The target is a bacterial protein containing a HicB-like antitoxin domain.

Target sequence: MTMRAIKIIVEKHNDGYIAYPLGIKGVVVGEGDSYEEALADVKSAIHCHIETFGQEVLEEESTVLEAFVAEAEVPI

Starting nanobody, numbered sequentially along the chain: EVQLVESGGGLVQPGRSLTLSCAASGFTLSRSIKGWYRQAPGKQRELVAAIFRIQTSYADSVKGRFTISRDNAKNSIYLQMNSLRPEDTALYYCAASRPRSKQEYWGQGTQVTVSS

The predicted pose of the binder on its target:
């Protein structure tokens, strides 16, 4: 059994939470009524995605090292 | 009232390019999983390309030739189709859904015909 650390973005919205991975080819989304539920759901969705399409969906050449949320003023 | 309206289809020769557009009204595409599907006569509808946030997905048959993109300000998505082949002939649909919803929205389709 091989484990891989995958970076996941979790977003809170008015109607719940959604989560999605970085560094995986394809569109994979998890959801829930809480942070923990959405995280668990996307982990399951990632597992199914890899089972369906093979490990080549893991983007070895473009691995996200870090991700940040920033707020900046932009002229408009 | 929710609408997805496709445009840009037509008759083109093999090897040429087309750009399909899909504009949404009645809801915002930016939170939606959205994409392009196609259905050739006598075949099942198949996913061509999808986009959500930074994620994109393509059917194997179109990888390297087709590119999906979005313009959130125009509430629109696009499909750039290069190196078109006769087997790309199909009715192309724009579709969208929200991650938390089972509601899917579909356009009426735009015909793409690739023939000599």
């Amino acid at each position: 059994m091989t484990m891989r650390a995958i970076k996941i973005i979790v977003e809170k919205h008015n109607d719940g939470y959604i989560a999605y991975p970085l560094g995986i080819k394809g569109v994979v989304v998890g959801e829930g009524d809480s942070y923990e539920e959405a995280l668990a759901d996307v982990k399951s969705a990632i597992h199914c995605h890899i089972e369906t399409f093979g490990q080549e969906v893991l983007e070895e050449e473009s691995t996200v090292l870090e991700a940040f949320v920033a707020e900046a003023e932009v002229p408009i | 009232e929710v609408q997805l309206v496709e445009s840009g289809g037509g008759l083109v020769q093999p090897g040429r390019s087309l750009t399909l557009s899909c504009a949404a009204s009645g809801f915002t595409l930016s939170r939606s999983i959205k994409g392009w599907y196609r259905q050739a006569p006598g075949k099942q509808r198949e996913l061509v390309a999808a986009i959500f946030r930074i994620q994109t997905s393509y059917a194997d048959s179109v990888k390297g030739r087709f590119t999906i993109s979005r313009d959130n300000a125009k509430n629109s998505i696009y499909l750039q189709m290069n190196s078109l082949r006769p087997e790309d002939t199909a009715l192309y649909y724009c579709a969208a859904s929200r991650p938390r919803s089972k509601q899917e929205y579909w356009g009426q389709g735009t015909q793409v015909t690739v023939s000599s």

All structures and effects described here come from computation, not from experiment.

R31K+I51L+F52H+T56I leaves the nanobody a weaker predicted binder, so the starting design remains the reference, the best design so far. In the reference, binder R31 touches target H13 and forms a salt bridge with D15, while binder F52 lies against target I18, Y20 and V29. The mutant cannot be placed reliably. Histidine may be too polar for that hydrophobic patch, but its effect is not isolated.

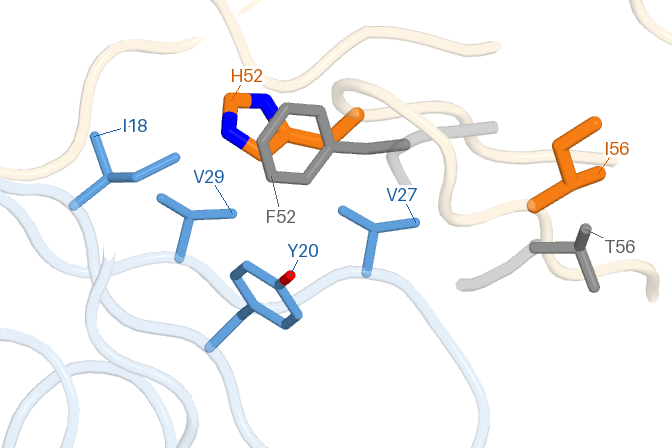
F52H and T56I near target I18, Y20, V27 and V29, with old side chains in gray, new ones in orange and target residues in blue. In every panel, a dashed line is a polar contact in that particular model; the text counts only contacts that most of the models share.

Next to the reference, the P99I mutant is predicted to bind better, and it becomes the new reference. In CDR3, isoleucine keeps proline's contacts with target I18 and V29 and also reaches E31. Binder R100 and K102 gain salt bridges to target E31, and binder I33 now meets target V27. The branched side chain probably covers the target's strands more fully, and removing proline may let the loop settle.

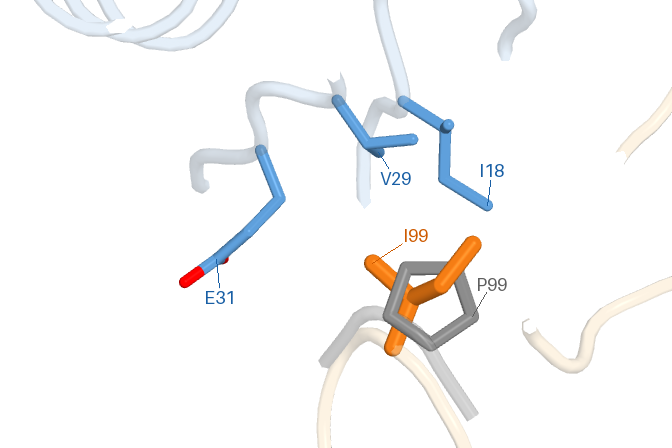
P99I with target I18, V29 and E31.

R31K+R53D+S57G+R100L is expected to lower affinity sharply. In the reference, binder R53 pairs with target E11, and binder R100 with target E31 and D33. No dependable binding mode emerges for the mutant, but charge is a plausible cause: aspartate would face a like charge, and leucine cannot form salt bridges.

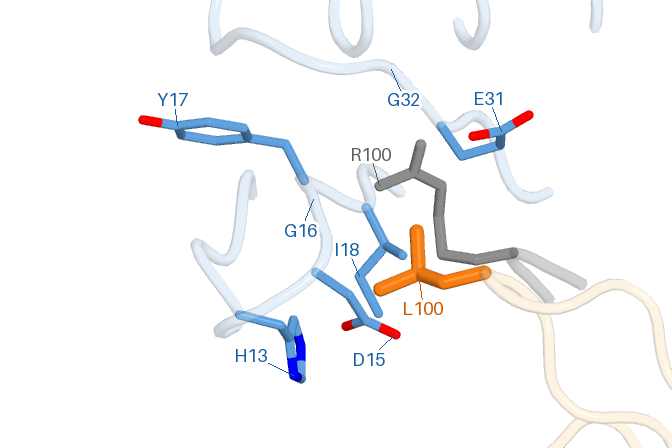
R100L with target H13, D15, I18, E31 and G32.

I51T+I54S+I99L+R100Q likely makes a far poorer binder than the reference. Binder I54 normally rests on target L22, and I99 and R100 anchor CDR3. The mutant's position on the target is uncertain. Serine would offer less hydrophobic surface, and glutamine lacks the charge that suits target E31 and D33.

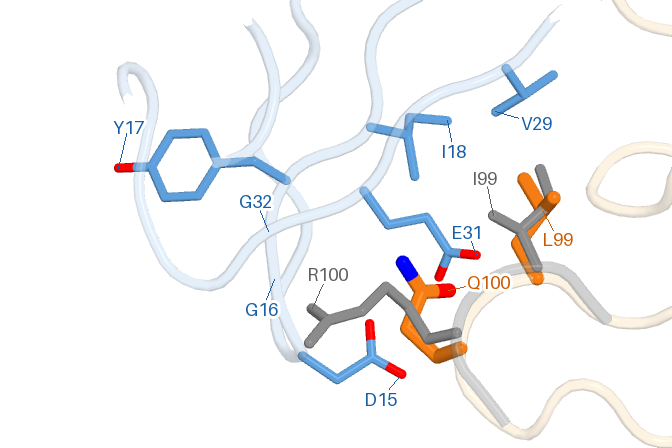
R100Q and I99L with target D15, I18, V29, E31 and G32.

Against the target, the S57Q form is predicted to perform on a par with the reference, and it is not kept. This CDR2 glutamine preserves the contact with target G26 and adds a hydrogen bond to the backbone of target V27. The bond may only repay the cost of desolvating and ordering a longer side chain.

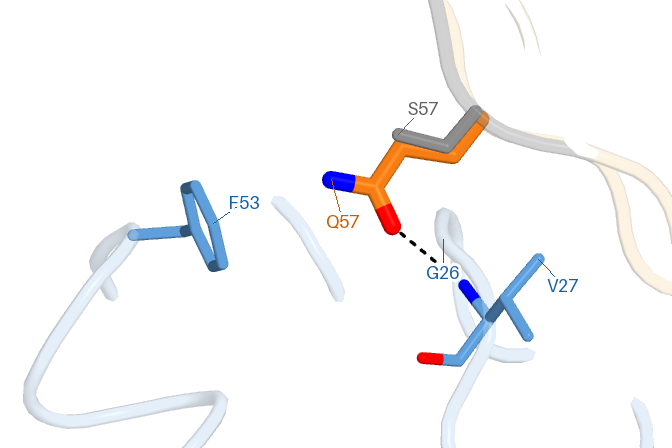
S57Q with target G26, V27 and F53.

R31Y+I33N+I51L+I54F leaves the nanobody a much weaker predicted binder, with no well-defined complex. In the reference's CDR1, I33 sits against target V27 and V29, where a polar asparagine would seem a poor match. Phenylalanine might also fit less well than binder I54 against target L22, though the effects cannot be separated.

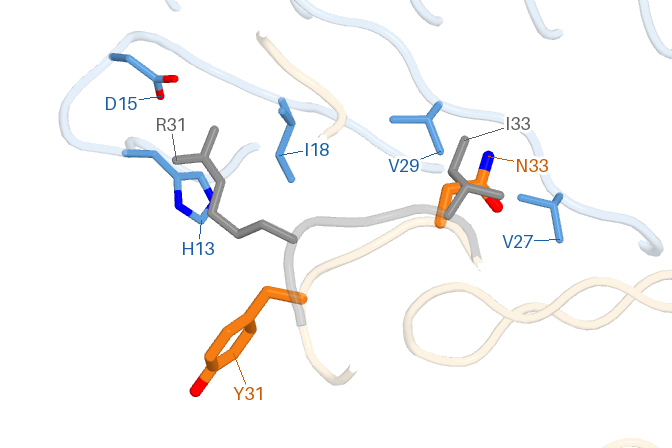
R31Y and I33N with target H13, D15, I18, V27 and V29.

Compared with the reference, the I33L+S57D+I99L mutant is modelled to bind worse. Binder L33 loses target V29 and only grazes V27, while binder L99 keeps target I18 and V29 but no longer reaches E31. Binder D57 touches target G26 as serine does, and binder R100 gains a backbone hydrogen bond to target E31. Leucine and isoleucine are the same size, so the lost packing suggests that the position of the branch matters.

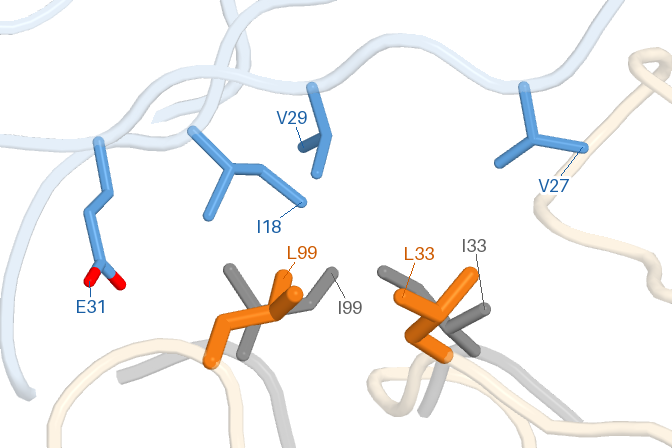
I99L and I33L with target I18, V27, V29 and E31.

I51R+I54R+S57D+I99L is expected to reduce affinity greatly. In the reference, binder I51 brushes target V27 and binder I54 contacts target L22. The mutant's contacts cannot be assigned with confidence, but arginines would put charge beside these nonpolar residues, and leucine may again shorten the reach of binder position 99.

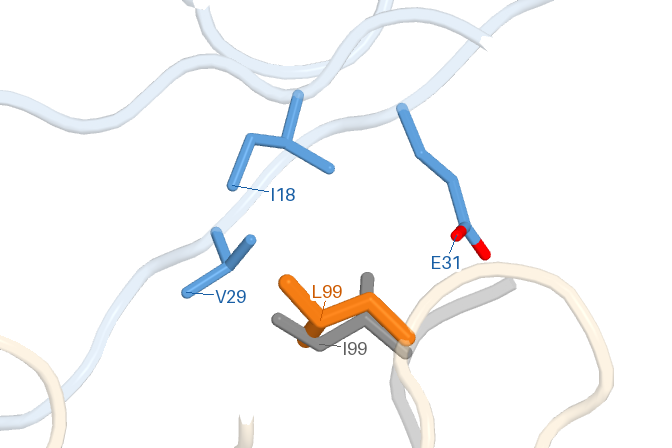
I99L with target I18, V29 and E31.

R31H+Q55H+T56Y is likely a much poorer binder than the reference, and its placement is unresolved. Binder Q55 ordinarily lies along target V27 and V28 and hydrogen-bonds to the V28 backbone, while the backbone of binder T56 bonds to that of target G26. Rigid rings might disturb this close fit between CDR2 and the target loop.

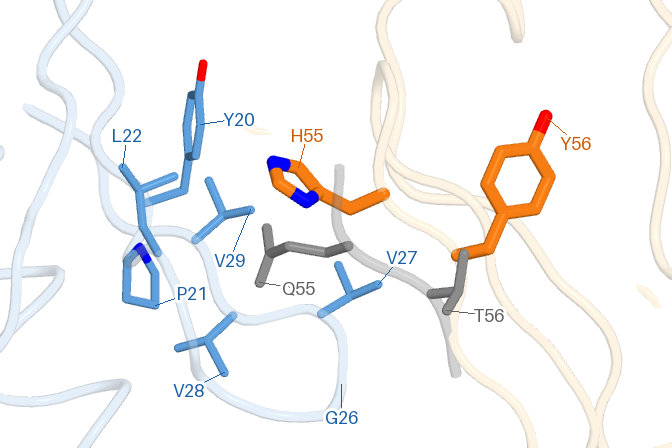
Q55H and T56Y with target Y20, L22, G26, V27 and V28.

Against the target, the S32A+T56L+S97Y+R98G form is computed to outperform the reference, and all four replacements carry forward. Binder L56 retains the backbone hydrogen bond to target G26, and the other three positions have no lasting target contact before or after. Binder R100 gains packing against target I18 and loses it against E31, while keeping that salt bridge. These contacts do not clearly explain the gain, which may come from altered loop shape.

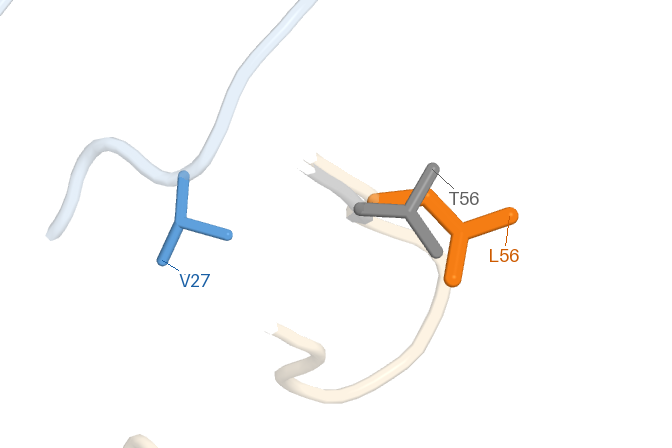
T56L with target V27.

R31Y+S57V+R100I makes the nanobody a weaker predicted binder. Binder I100 touches target H13, D15, G16 and I18, but gives up arginine's salt bridges and its hydrogen bonds to the target backbone. Binder Y31 stays on target H13 without the D15 salt bridge, and binder V57 adds contact with target V27. The new nonpolar contacts apparently do not make up for the lost polar ones.

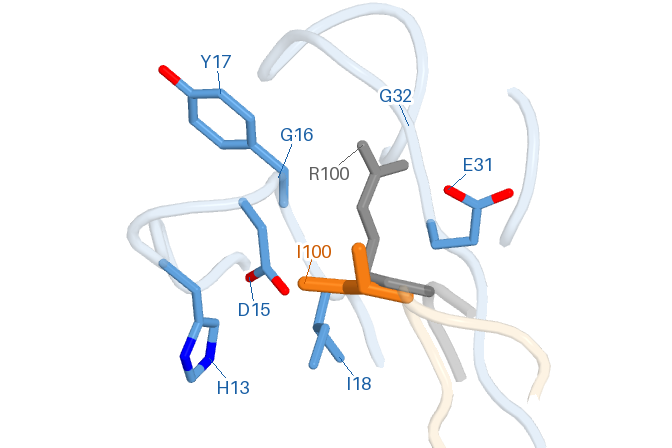
R100I with target H13, D15, G16, I18 and E31.

Next to the current reference, the S57Q mutant is predicted to bind about equally well, and serine stays. Glutamine again touches target G26 and hydrogen-bonds to the backbone of target V27. The same result in two backgrounds suggests that this bond brings little net benefit.

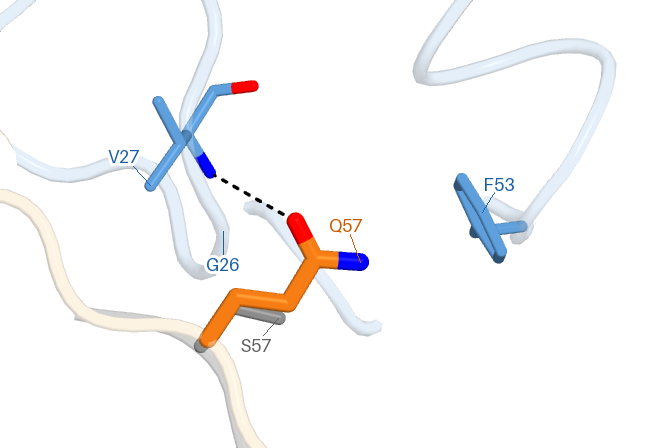
S57Q beside target G26, V27 and F53.

F52W+R53K+I54R+S57G is expected to cause a large drop in affinity. Binder W52 keeps target I18 and V29 but trades Y20 for V27. Binder R54 only skims target L22, and binder G57 has just a faint contact with target G26 and V27. Binder K53 preserves both the salt bridge to target E11 and the contact with Y20, so the loss more plausibly reflects poorer packing elsewhere in CDR2.

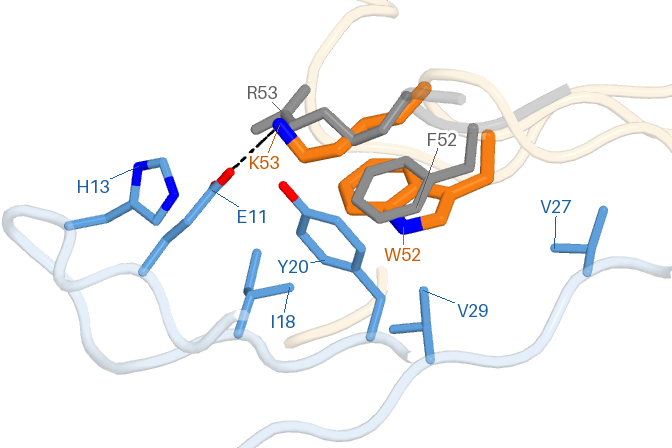
F52W and R53K with target E11, I18, Y20, V27 and V29.

I33A likely gives a far poorer binder than the reference. Isoleucine presses against target V27 and V29, whereas alanine hardly reaches V27 and loses V29. As the only replacement, it ties the loss to binder position 33, which appears to need enough hydrophobic bulk to cover both valines.

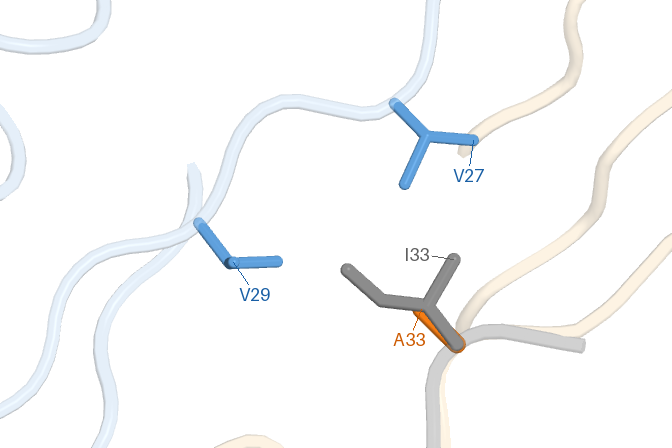
I33A with target V27 and V29.

Against the target, the I51V+F52P+R100Y form is predicted to perform far worse than the reference, and it has no convincing bound arrangement. Proline removes the aromatic ring that covers target I18, Y20 and V29 and may distort CDR2. Tyrosine cannot reproduce the salt bridges of binder R100. Either change could account for much of the loss.

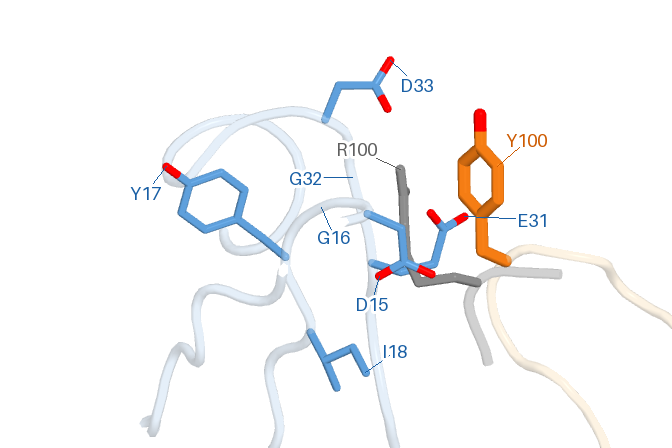
R100Y, laid onto the earlier design's pose, with target D15, I18, E31, G32 and D33.

A50Y+R100Y+K102Y leaves the nanobody a much weaker binder in the predictions, with no trustworthy geometry to inspect. In the reference, binder R100 and K102 both pair with target E31, so the mutant strips positive charge from an acidic site. Binder A50 just reaches target V27, and a tyrosine there may crowd the interface.

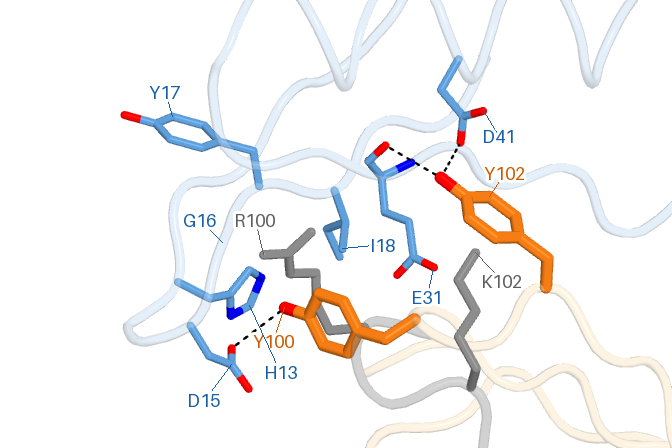
R100Y and K102Y with target H13, D15, I18, E31 and D41.

Next to the reference, the R31S+I33E+R53N mutant is modelled to bind far worse. Its orientation on the target is unclear, so only the old contacts offer clues. Glutamate would place a charge where binder I33 meets target V27 and V29, and the two lost arginines take with them the salt bridges to target D15 and E11.

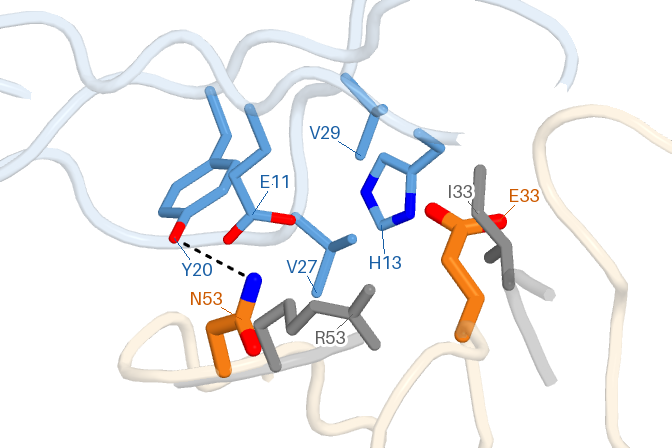
R53N and I33E with target E11, H13, Y20, V27 and V29.

L29V+R31N+Q103E is expected to raise affinity, and this mutant becomes the reference. Binder N31 loses the salt bridge to target D15 and only brushes H13, while binder positions 29 and 103 make no persistent contact in either form. Binder R100 regains packing against target E31. The contacts explain little of the improvement, but they indicate that the salt bridge from position 31 is dispensable in this background.

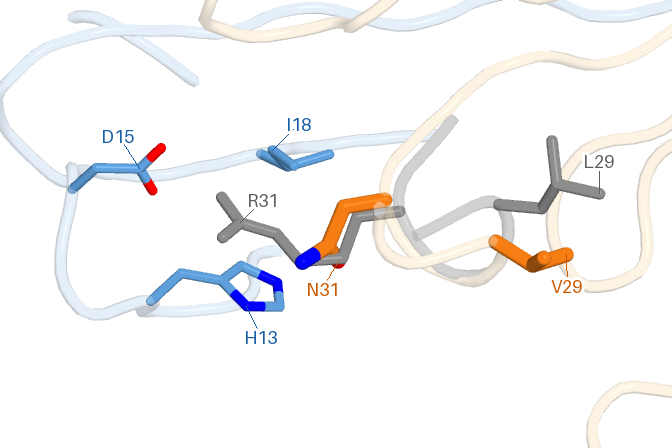
R31N and L29V with target H13, D15 and I18.

T28I+S57E+E103D is likely on par with the reference and is not adopted. Binder E57 keeps target G26 and adds packing and a backbone hydrogen bond at target V27. Binder N31 gains contact with target H13, while binder K102 loses packing against target E31. Positions 28 and 103 of the binder still have no steady partner. Once more, added contacts at position 57 come without a clear predicted gain.

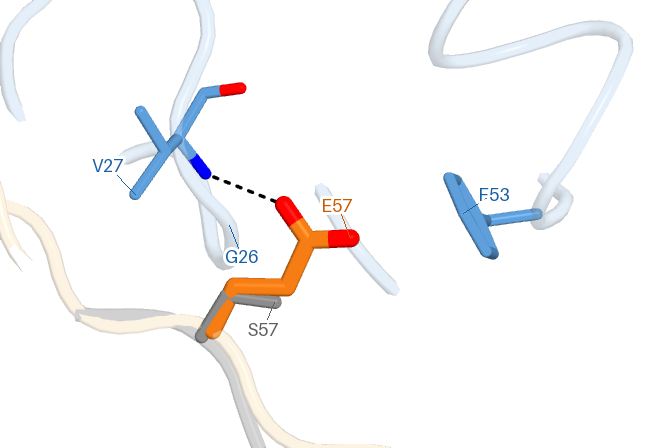
S57E with target G26, V27 and F53.

The best design overall carries L29V+R31N+S32A+T56L+S97Y+R98G+P99I+Q103E. It is predicted to bind far better than the starting nanobody, with moderate confidence in its modelled interface.

Final sequence: EVQLVESGGGLVQPGRSLTLSCAASGFTVSNAIKGWYRQAPGKQRELVAAIFRIQLSYADSVKGRFTISRDNAKNSIYLQMNSLRPEDTALYYCAAYGIRSKEEYWGQGTQVTVSS

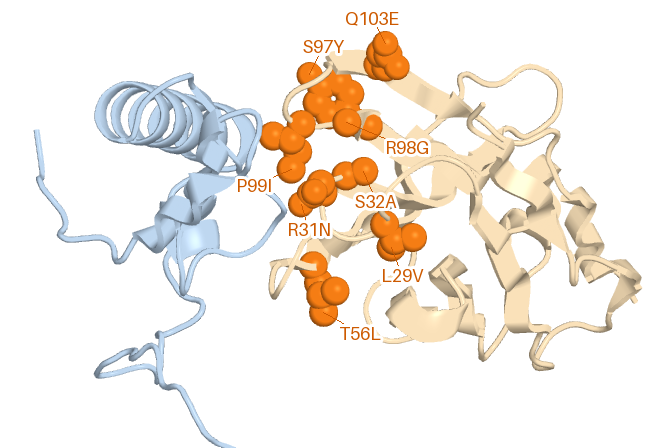
The whole final complex, with the target in pale blue, the binder in pale orange and the side chains that differ from the start as orange spheres.

The predictions favor a binder that covers the target's hydrophobic surface with closely fitting side chains. Binder I33 sits on target V27 and V29, binder F52 on target I18, Y20 and V29, binder I54 on target L22, and binder I99 on target I18, V29 and E31. Single replacements support isoleucine at 33 and 99, whereas the case for F52 and I54 rests on combined mutants.

Around this core, they favor positive charge facing the target's acidic residues: binder R53 at target E11, binder K102 at target E31, and binder R100 at target E31 and D33. That last arginine also hydrogen-bonds to the backbone of target D15 and G32. Binder Q55 and the backbone at position 56 hold the target loop from G26 to V28. Serine is enough at binder position 57, and position 31 need not be charged.

The changes to avoid are those seen in the poorer predictions: shrinking binder I33, putting polar or charged residues in the hydrophobic core, swapping isoleucine for leucine at 33 or 99, and removing the positive charge at 53, 100 or 102. Apart from I33A, these are tested only in combination, so their individual costs remain uncertain.